A tryptophan on a β-strand was the most distinctive residue of the binding site on the target, a VOC domain-containing protein from Cystobacter. The site also included a phenylalanine, several aliphatic side chains and many charged ones. The design set against it was a minibinder of 69 residues.

Target sequence: MGYAAEIPRRNWFAYFELLSERASSHPLRLEVEDGGGASWRMEQALPLVGIDVESREQGTLEVTVGTLRREFTHHINDPEHVHLLMDDEGNIQCIRIEDRDGVRSLLYFEGEEPVPAWFHADAPGADEAASWT

Starting binder sequence: MTEKEEDARARAIQLMIRNGIKLTDDGTTLTFRKDDETGKPILSVGDKSMPVSPETVEALIELFLFPEE

The two are predicted to dock like this:
Amino acid sequence: MGYAAEIPRRNWFAYFELLSERASSHPLRLEVEDGGGASWRMEQALPLVGIDVESREQGTLEVTVGTLRREFTHHINDPEHVHLLMDDEGNIQCIRIEDRDGVRSLLYFEGEEPVPAWFHADAPGADEAASWT
Amino acid sequence: MTEKEEDARARAIQLMIRNGIKLTDDGTTLTFRKDDETGKPILSVGDKSMPVSPETVEALIELFLFPEE
């Protein structure tokens, strides 16, 4: 059994900064789909490099996976919702990012070591810059 | 891979290109974007660019990420 929690937009920057630091190199498999049957998924998981919020484009999310020599960056230009899908122990199973058009980007955490979600009512990012500095 | 699965992947690749895809290899960056006028994928390397098919984009992504050893 597991559950989902939505990360409010105001928390995205601080949350993904924390996650990118704490879950660096964790095997992550990207899948992109819509409700109309479009579906693409990576053949295998690649190490997480970072999930970044691009401030100049007002919430664009960039998901980068790969190694020091080969990186792949997936862009989500109009993200509307970010959900953490967690197991009963509060470890991340998947991050689901849905854009304005209903296209879903699914980030499956497939490493052997669990990644705690680190998301609570008083988690970092409620006042993003002040919470971490 | 069935024909239905190939069609589904091609459509998803076009959704990804709409927003842009970036591949970096040892300092060399490849980008894929949708051409606003033709709707076709454009591969760019440095200041050079060329149109490519969605099938070519998928093949390059897979070759780049998962090269044969």
């Amino acid at each position: 059994m597991g559950y989902a929690a939505e990360i409010p937009r105001r928390n995205w920057f601080a949350y993904f900064e924390l996650l990118s630091e704490r879950a660096s190199s964790h095997p992550l498999r990207l899948e992109v789909e819509d409700g109309g049957g479009a579906s693409w998924r990576m053949e295998q998981a690649l190490p997480l490099v970072g999930i970044d919020v691009e401030s100049r484009e007002q919430g664009t999310l960039e998901v980068t996976v790969g190694t020091l020599r080969r990186e792949f960056t997936h862009h989500i230009n109009d993200p509307e919702h970010v959900h953490l899908l967690m197991d009963d122990e509060g470890n991340i199973q998947c991050i689901r990012i849905e854009d304005r058009d209903g296209v879903r980007s699914l980030l499956y955490f497939e490493g052997e070591e669990p990644v705690p979600a680190w998301f609570h009512a008083d988690a970092p990012g409620a006042d993003e810059a002040a919470s971490w500095t | 891979m069935t024909e239905k699965e190939e069609d589904a992947r091609a459509r998803a690749i076009q959704l990804m290109i709409r927003n842009g895809i970036k591949l970096t290899d040892d300092g060399t960056t490849l980008t894929f974007r949708k051409d606003d006028e033709t709707g076709k994928p454009i591969l760019s390397v440095g200041d050079k660019s060329m149109p490519v098919s969605p099938e070519t984009v998928e093949a390059l992504i897979e070759l780049f990420l998962f090269p044969e050893e």

All structures and binding outcomes here were predicted by computer, not measured.

At the outset, the binder's first helix lay across the target's tryptophan, W40, its first strand paired with the backbone of target E71 and T73, and its second helix touched target L46 and F72. Each trial made substitutions in the parent, meaning the best binder up to that point, and only an improved variant replaced it.

In the first trial, the T24R variant was predicted to bind on par with the parent. Arginine kept the strand's backbone hydrogen bond with target E71 and added a salt bridge to the same residue. Surface ion pairs compete with water, which may explain why this one brought no clear gain.

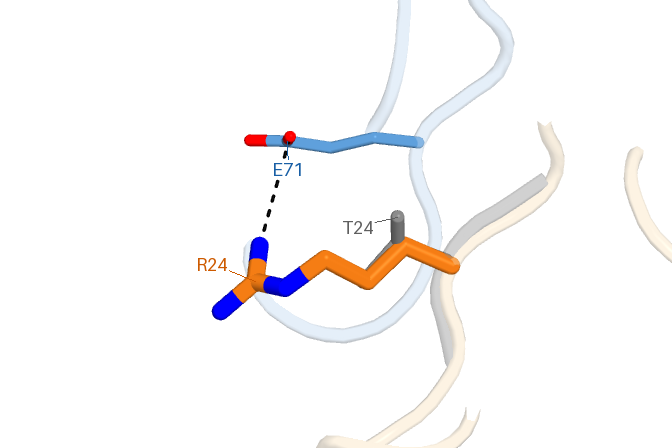
T24R beside target E71, with the old side chain in gray, the new one in orange and the target in blue. The close-ups each come from a single predicted structure, whose polar contacts are dashed; the discussion ignores those that don't recur across predictions.

The combined A8T and E58F change hurt predicted binding. Binder F58 packed against target W40, which the glutamate had only grazed, and T8 rested on target A38. However, the first helix lost its hydrogen bonds to target G37 and S39, and binder I13 left W40. Neither substitution could be blamed individually.

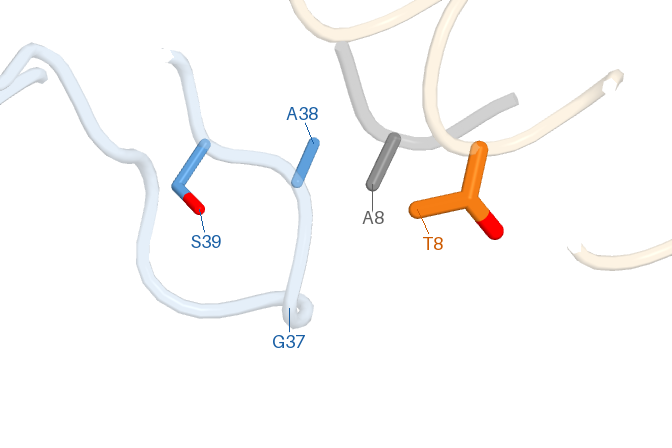
A8T with target G37, A38 and S39.

When A12S was applied, binding was expected to persist unchanged. Serine stayed against target W40 and hydrogen-bonded to the backbone of target S39. The helix's earlier hydrogen bonds to target G37 and S39 disappeared while binder L15 gained packing, so one arrangement apparently replaced another of similar worth.

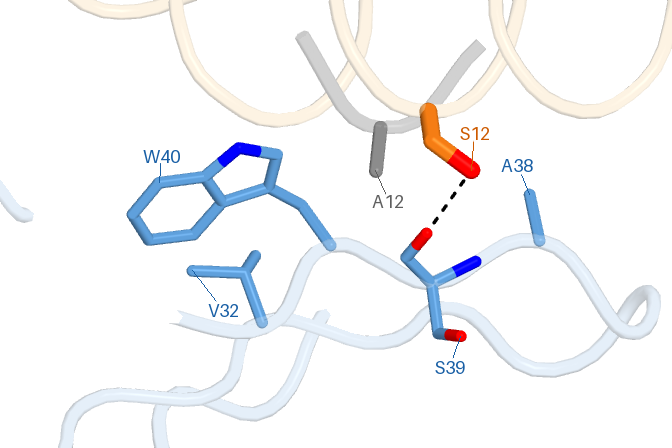
A12S among target V32, A38, S39 and W40.

What L63D did, basically, was leave modelled binding as it was. This leucine in the second helix had no lasting contact with the target, and aspartate only brushed target R70. The position was probably too peripheral for the new charge to matter.

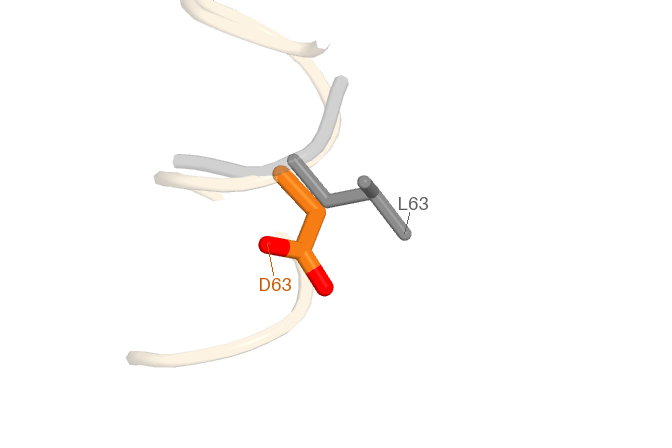
L63D, with no target residue near enough to be drawn.

Judged against the parent, A8M, R9N, L23F and P67L together conferred diminished predicted binding. M8 packed against target A38, while F23 and L67 kept their predecessors' contacts with target F72 and R70, respectively. N9 gave up arginine's contacts with target S39 and W40, and binder I13 again left W40. A new salt bridge from binder R11 to target D34 apparently did not compensate.

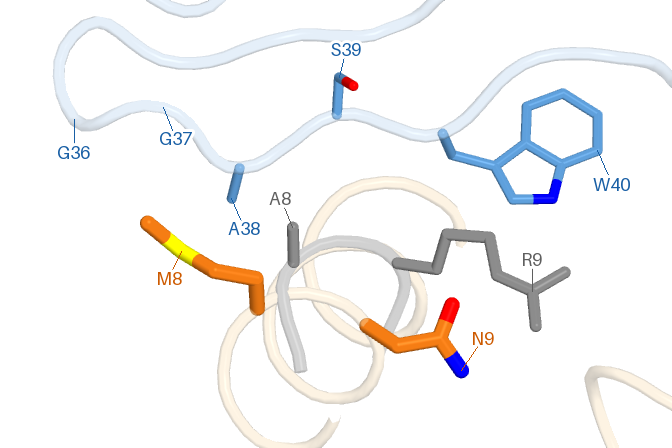
A8M and R9N beside the target stretch from G36 to W40.

For L15V, the computed binding verdict was unfavorable. Leucine had reached from the first helix to both D34 and V103 of the target, whereas valine reached only V103. Hydrogen bonds to target G37 and S39 were also lost, but A12S had shed the same ones without penalty. Valine's shorter reach, or its poorer fit to a helix, was thus the likelier cause.

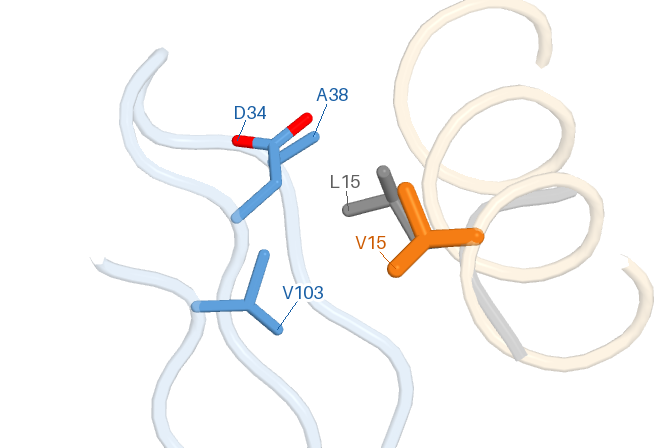
L15V with target D34, A38 and V103.

The variant carrying A12L, L23H, T24H and L65A was predicted to bind more weakly than the parent. A65 still touched target L46 and F72, but L12 and H23 lost their hydrophobic contacts, and H24 no longer paired with target E71. The binder as a whole sat differently, so these losses could not be traced to any one substitution.

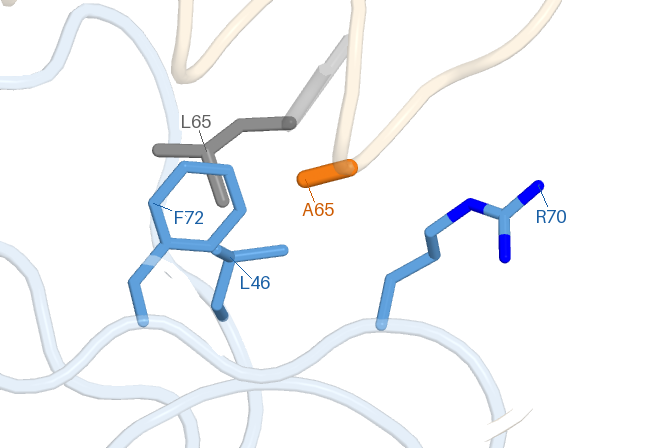
L65A with target L46, R70 and F72.

The E62Y change was neutral for predicted binding. Binder E62, in the second helix, had placed a negative charge near target E43, and tyrosine packed against that residue instead. The repulsion it removed was presumably mild.

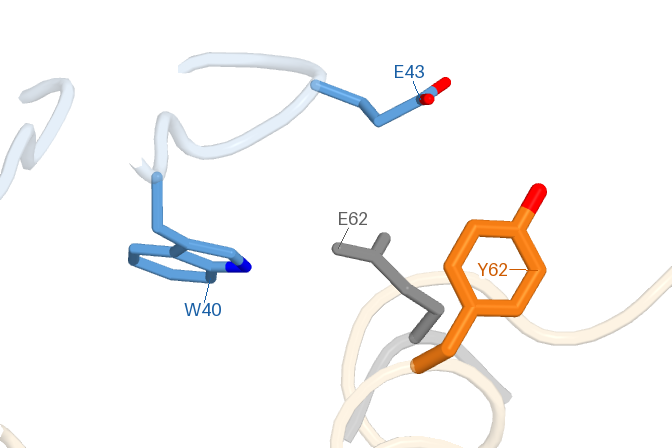
Binder E62Y near target W40 and E43.

With R9L and E62D applied, binding was expected to hold steady. Aspartate preserved the like-charge pairing with target E43. Leucine lost arginine's contacts with target S39 and W40, while binder L15 and M16 found additional packing. Arginine at position 9 therefore seemed dispensable.

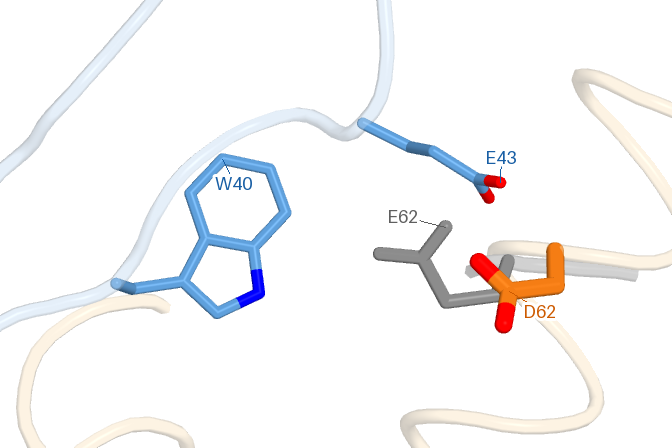
Binder E62D near target W40 and E43.

In essence, K22R left predicted binding where it was. Like lysine, arginine paired with and lay against target T73. It added a salt bridge to the target's own E62, but binder F64 lost its packing against target R70, possibly offsetting any benefit.

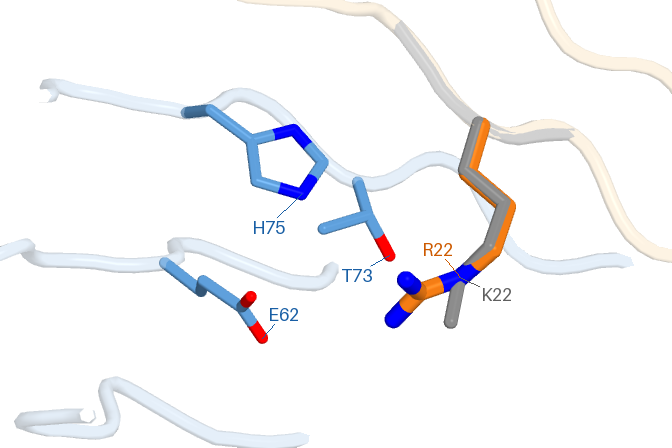
K22R with target E62, T73 and H75.

Compared with the parent, M16L and E69D conferred improved modelled binding, and both were carried forward. L16 kept methionine's contact with target W40 but released target V32, and neighboring L15 spread onto target V32, E33 and A38. The hydrogen bonds to target G37 and S39 were lost once more. Because position 69 made no steady contact, a better-seated leucine at 16 was the more plausible cause, although it was never tested alone.

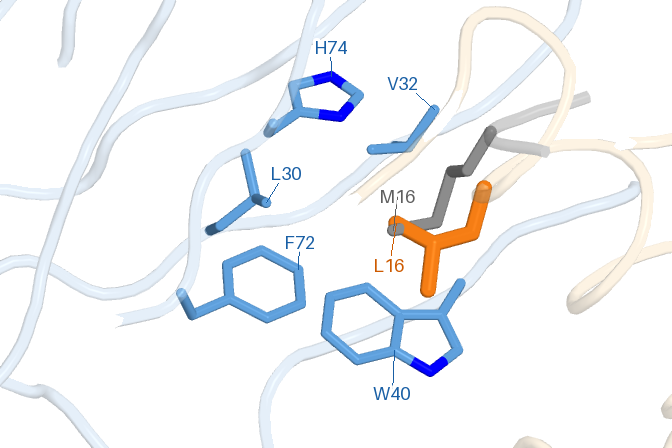
M16L among target L30, V32, W40, F72 and H74.

For T24R on this new parent, the predicted verdict was neutral. Arginine kept the backbone pairing, formed the salt bridge with target E71 and this time also packed against it. The extra contact was apparently too little to register.

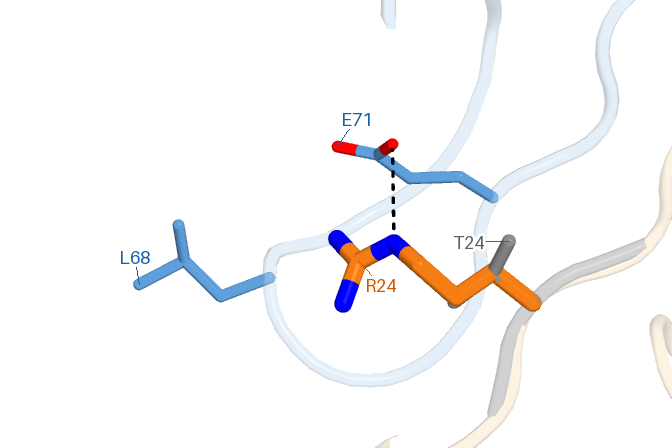
T24R with target L68 and E71.

The variant combining R9I, K22R, T24R and T29I was predicted to bind more strongly, and it became the parent. R22 added packing against target T73, while R24 engaged target E71 as before and also hydrogen-bonded to the backbone of target L68. Binder D25 stopped packing against target R70. Neither I9, in the first helix, nor I29, in the second strand, made steady contact with the target. Since each arginine had been neutral alone, small gains may have added up, or the isoleucines may have acted through the binder's own fold; the contacts did not settle which.

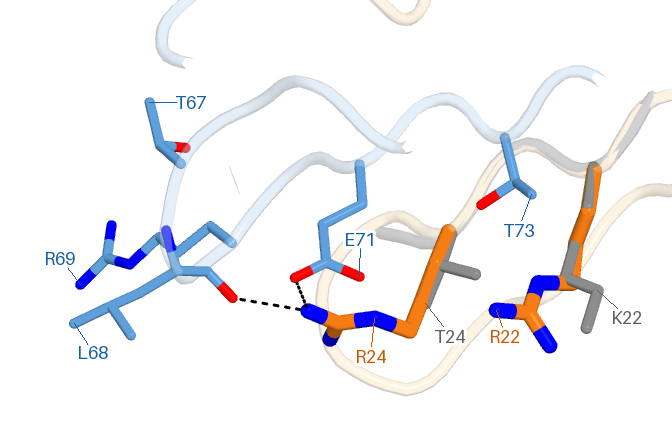
T24R and K22R along target T67, L68, R69, E71 and T73.

The paired L16H and F64L change hurt predicted binding severely. H16 still lay against target W40 and F72, as the parent's leucine did, and L64 kept a backbone hydrogen bond to target R70, so the contacts did not explain the drop. Burying a polar imidazole among hydrophobic side chains could have been costly, but so could removing the ring at position 64.

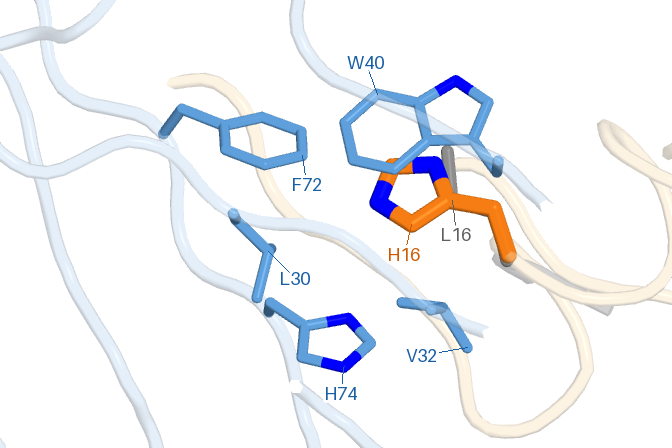
L16H among target L30, V32, W40, F72 and H74.

When A12V, R18K, I61V and F66V were applied, binding was expected to weaken greatly. The variant could not be placed reliably on the target, leaving only the parent's contacts as clues. There, binder A12 sat against target W40, which I61 only skimmed; R18 formed salt bridges with target D99 and D101; and F66 covered target E43, Q44 and L46. Valine may have been too bulky at 12 or too small at 66, and lysine may have spanned the aspartates less well than arginine's broad guanidinium group.

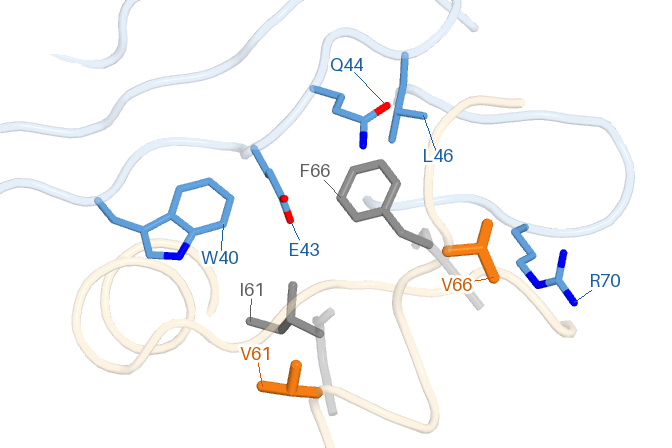
F66V and I61V laid onto the parent's pose, with target W40, E43, Q44, L46 and R70.

What L15Y did was reduce predicted binding sharply. In the parent, leucine nestled among target V32, E33, D34, A38 and V103, whereas the tyrosine variant found no dependable binding position. A large, rigid ring with a polar tip probably did not fit. Together with L15V, this suggested a site closely matched to leucine's size.

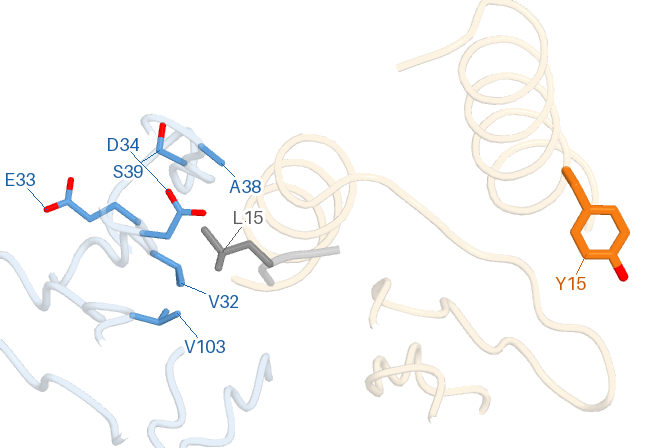
L15Y laid onto the parent's pose, with target V32, E33, D34, A38, S39 and V103.

Judged against the parent, D25L conferred improved predicted binding and was kept. Aspartate in the first strand had formed a salt bridge with target R70; leucine packed against that arginine instead, while binder L16 lost contact with target F72. Arginine has a long nonpolar stem, and covering it may have paid better than an ion pair whose partners must first shed water.

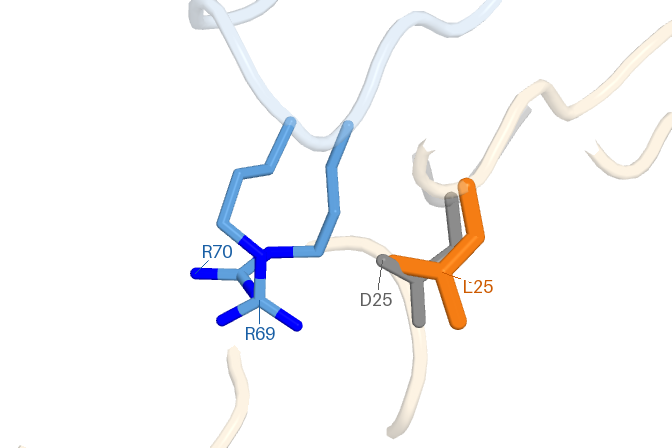
D25L beside target R69 and R70.

That variant was the best overall and was predicted to bind far better than the starting design. It carried R9I, M16L, K22R, T24R, D25L, T29I and E69D.

Final binder sequence: MTEKEEDAIARAIQLLIRNGIRLRLDGTILTFRKDDETGKPILSVGDKSMPVSPETVEALIELFLFPED

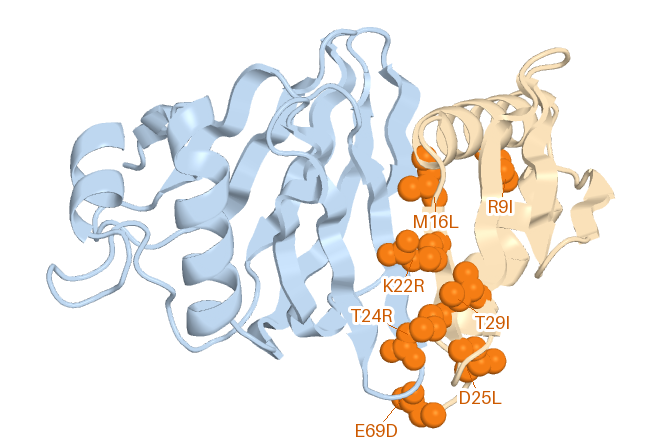
The whole final complex, with the target in pale blue, the binder in pale orange and the side chains that differ from the start as orange spheres.

The predictions favored a first helix with leucine at 15, between target V32 and V103, and with a small residue at 12 and leucine at 16 against target W40. Binder R18 supplied a positive partner for target D99 and D101. Along the first strand and the loop after it, they favored backbone pairing with target T73, E71 and R69, hydrophobic I21 and L23 against target F72, and leucine over aspartate at 25, beside target R70. Arginines at 22 and 24 accompanied a gain only as part of a larger set. Binder L65 and F66 completed the interface around target L46.

The predictions most clearly disfavored shrinking binder L15 to valine or enlarging it to tyrosine. Histidine at 16 or 23, larger aliphatic residues at 12, and replacement of R18 or F66 also warranted caution, though each was seen only alongside other substitutions. Adding a lone salt bridge, or removing the like charge at binder position 62, did little for predicted binding.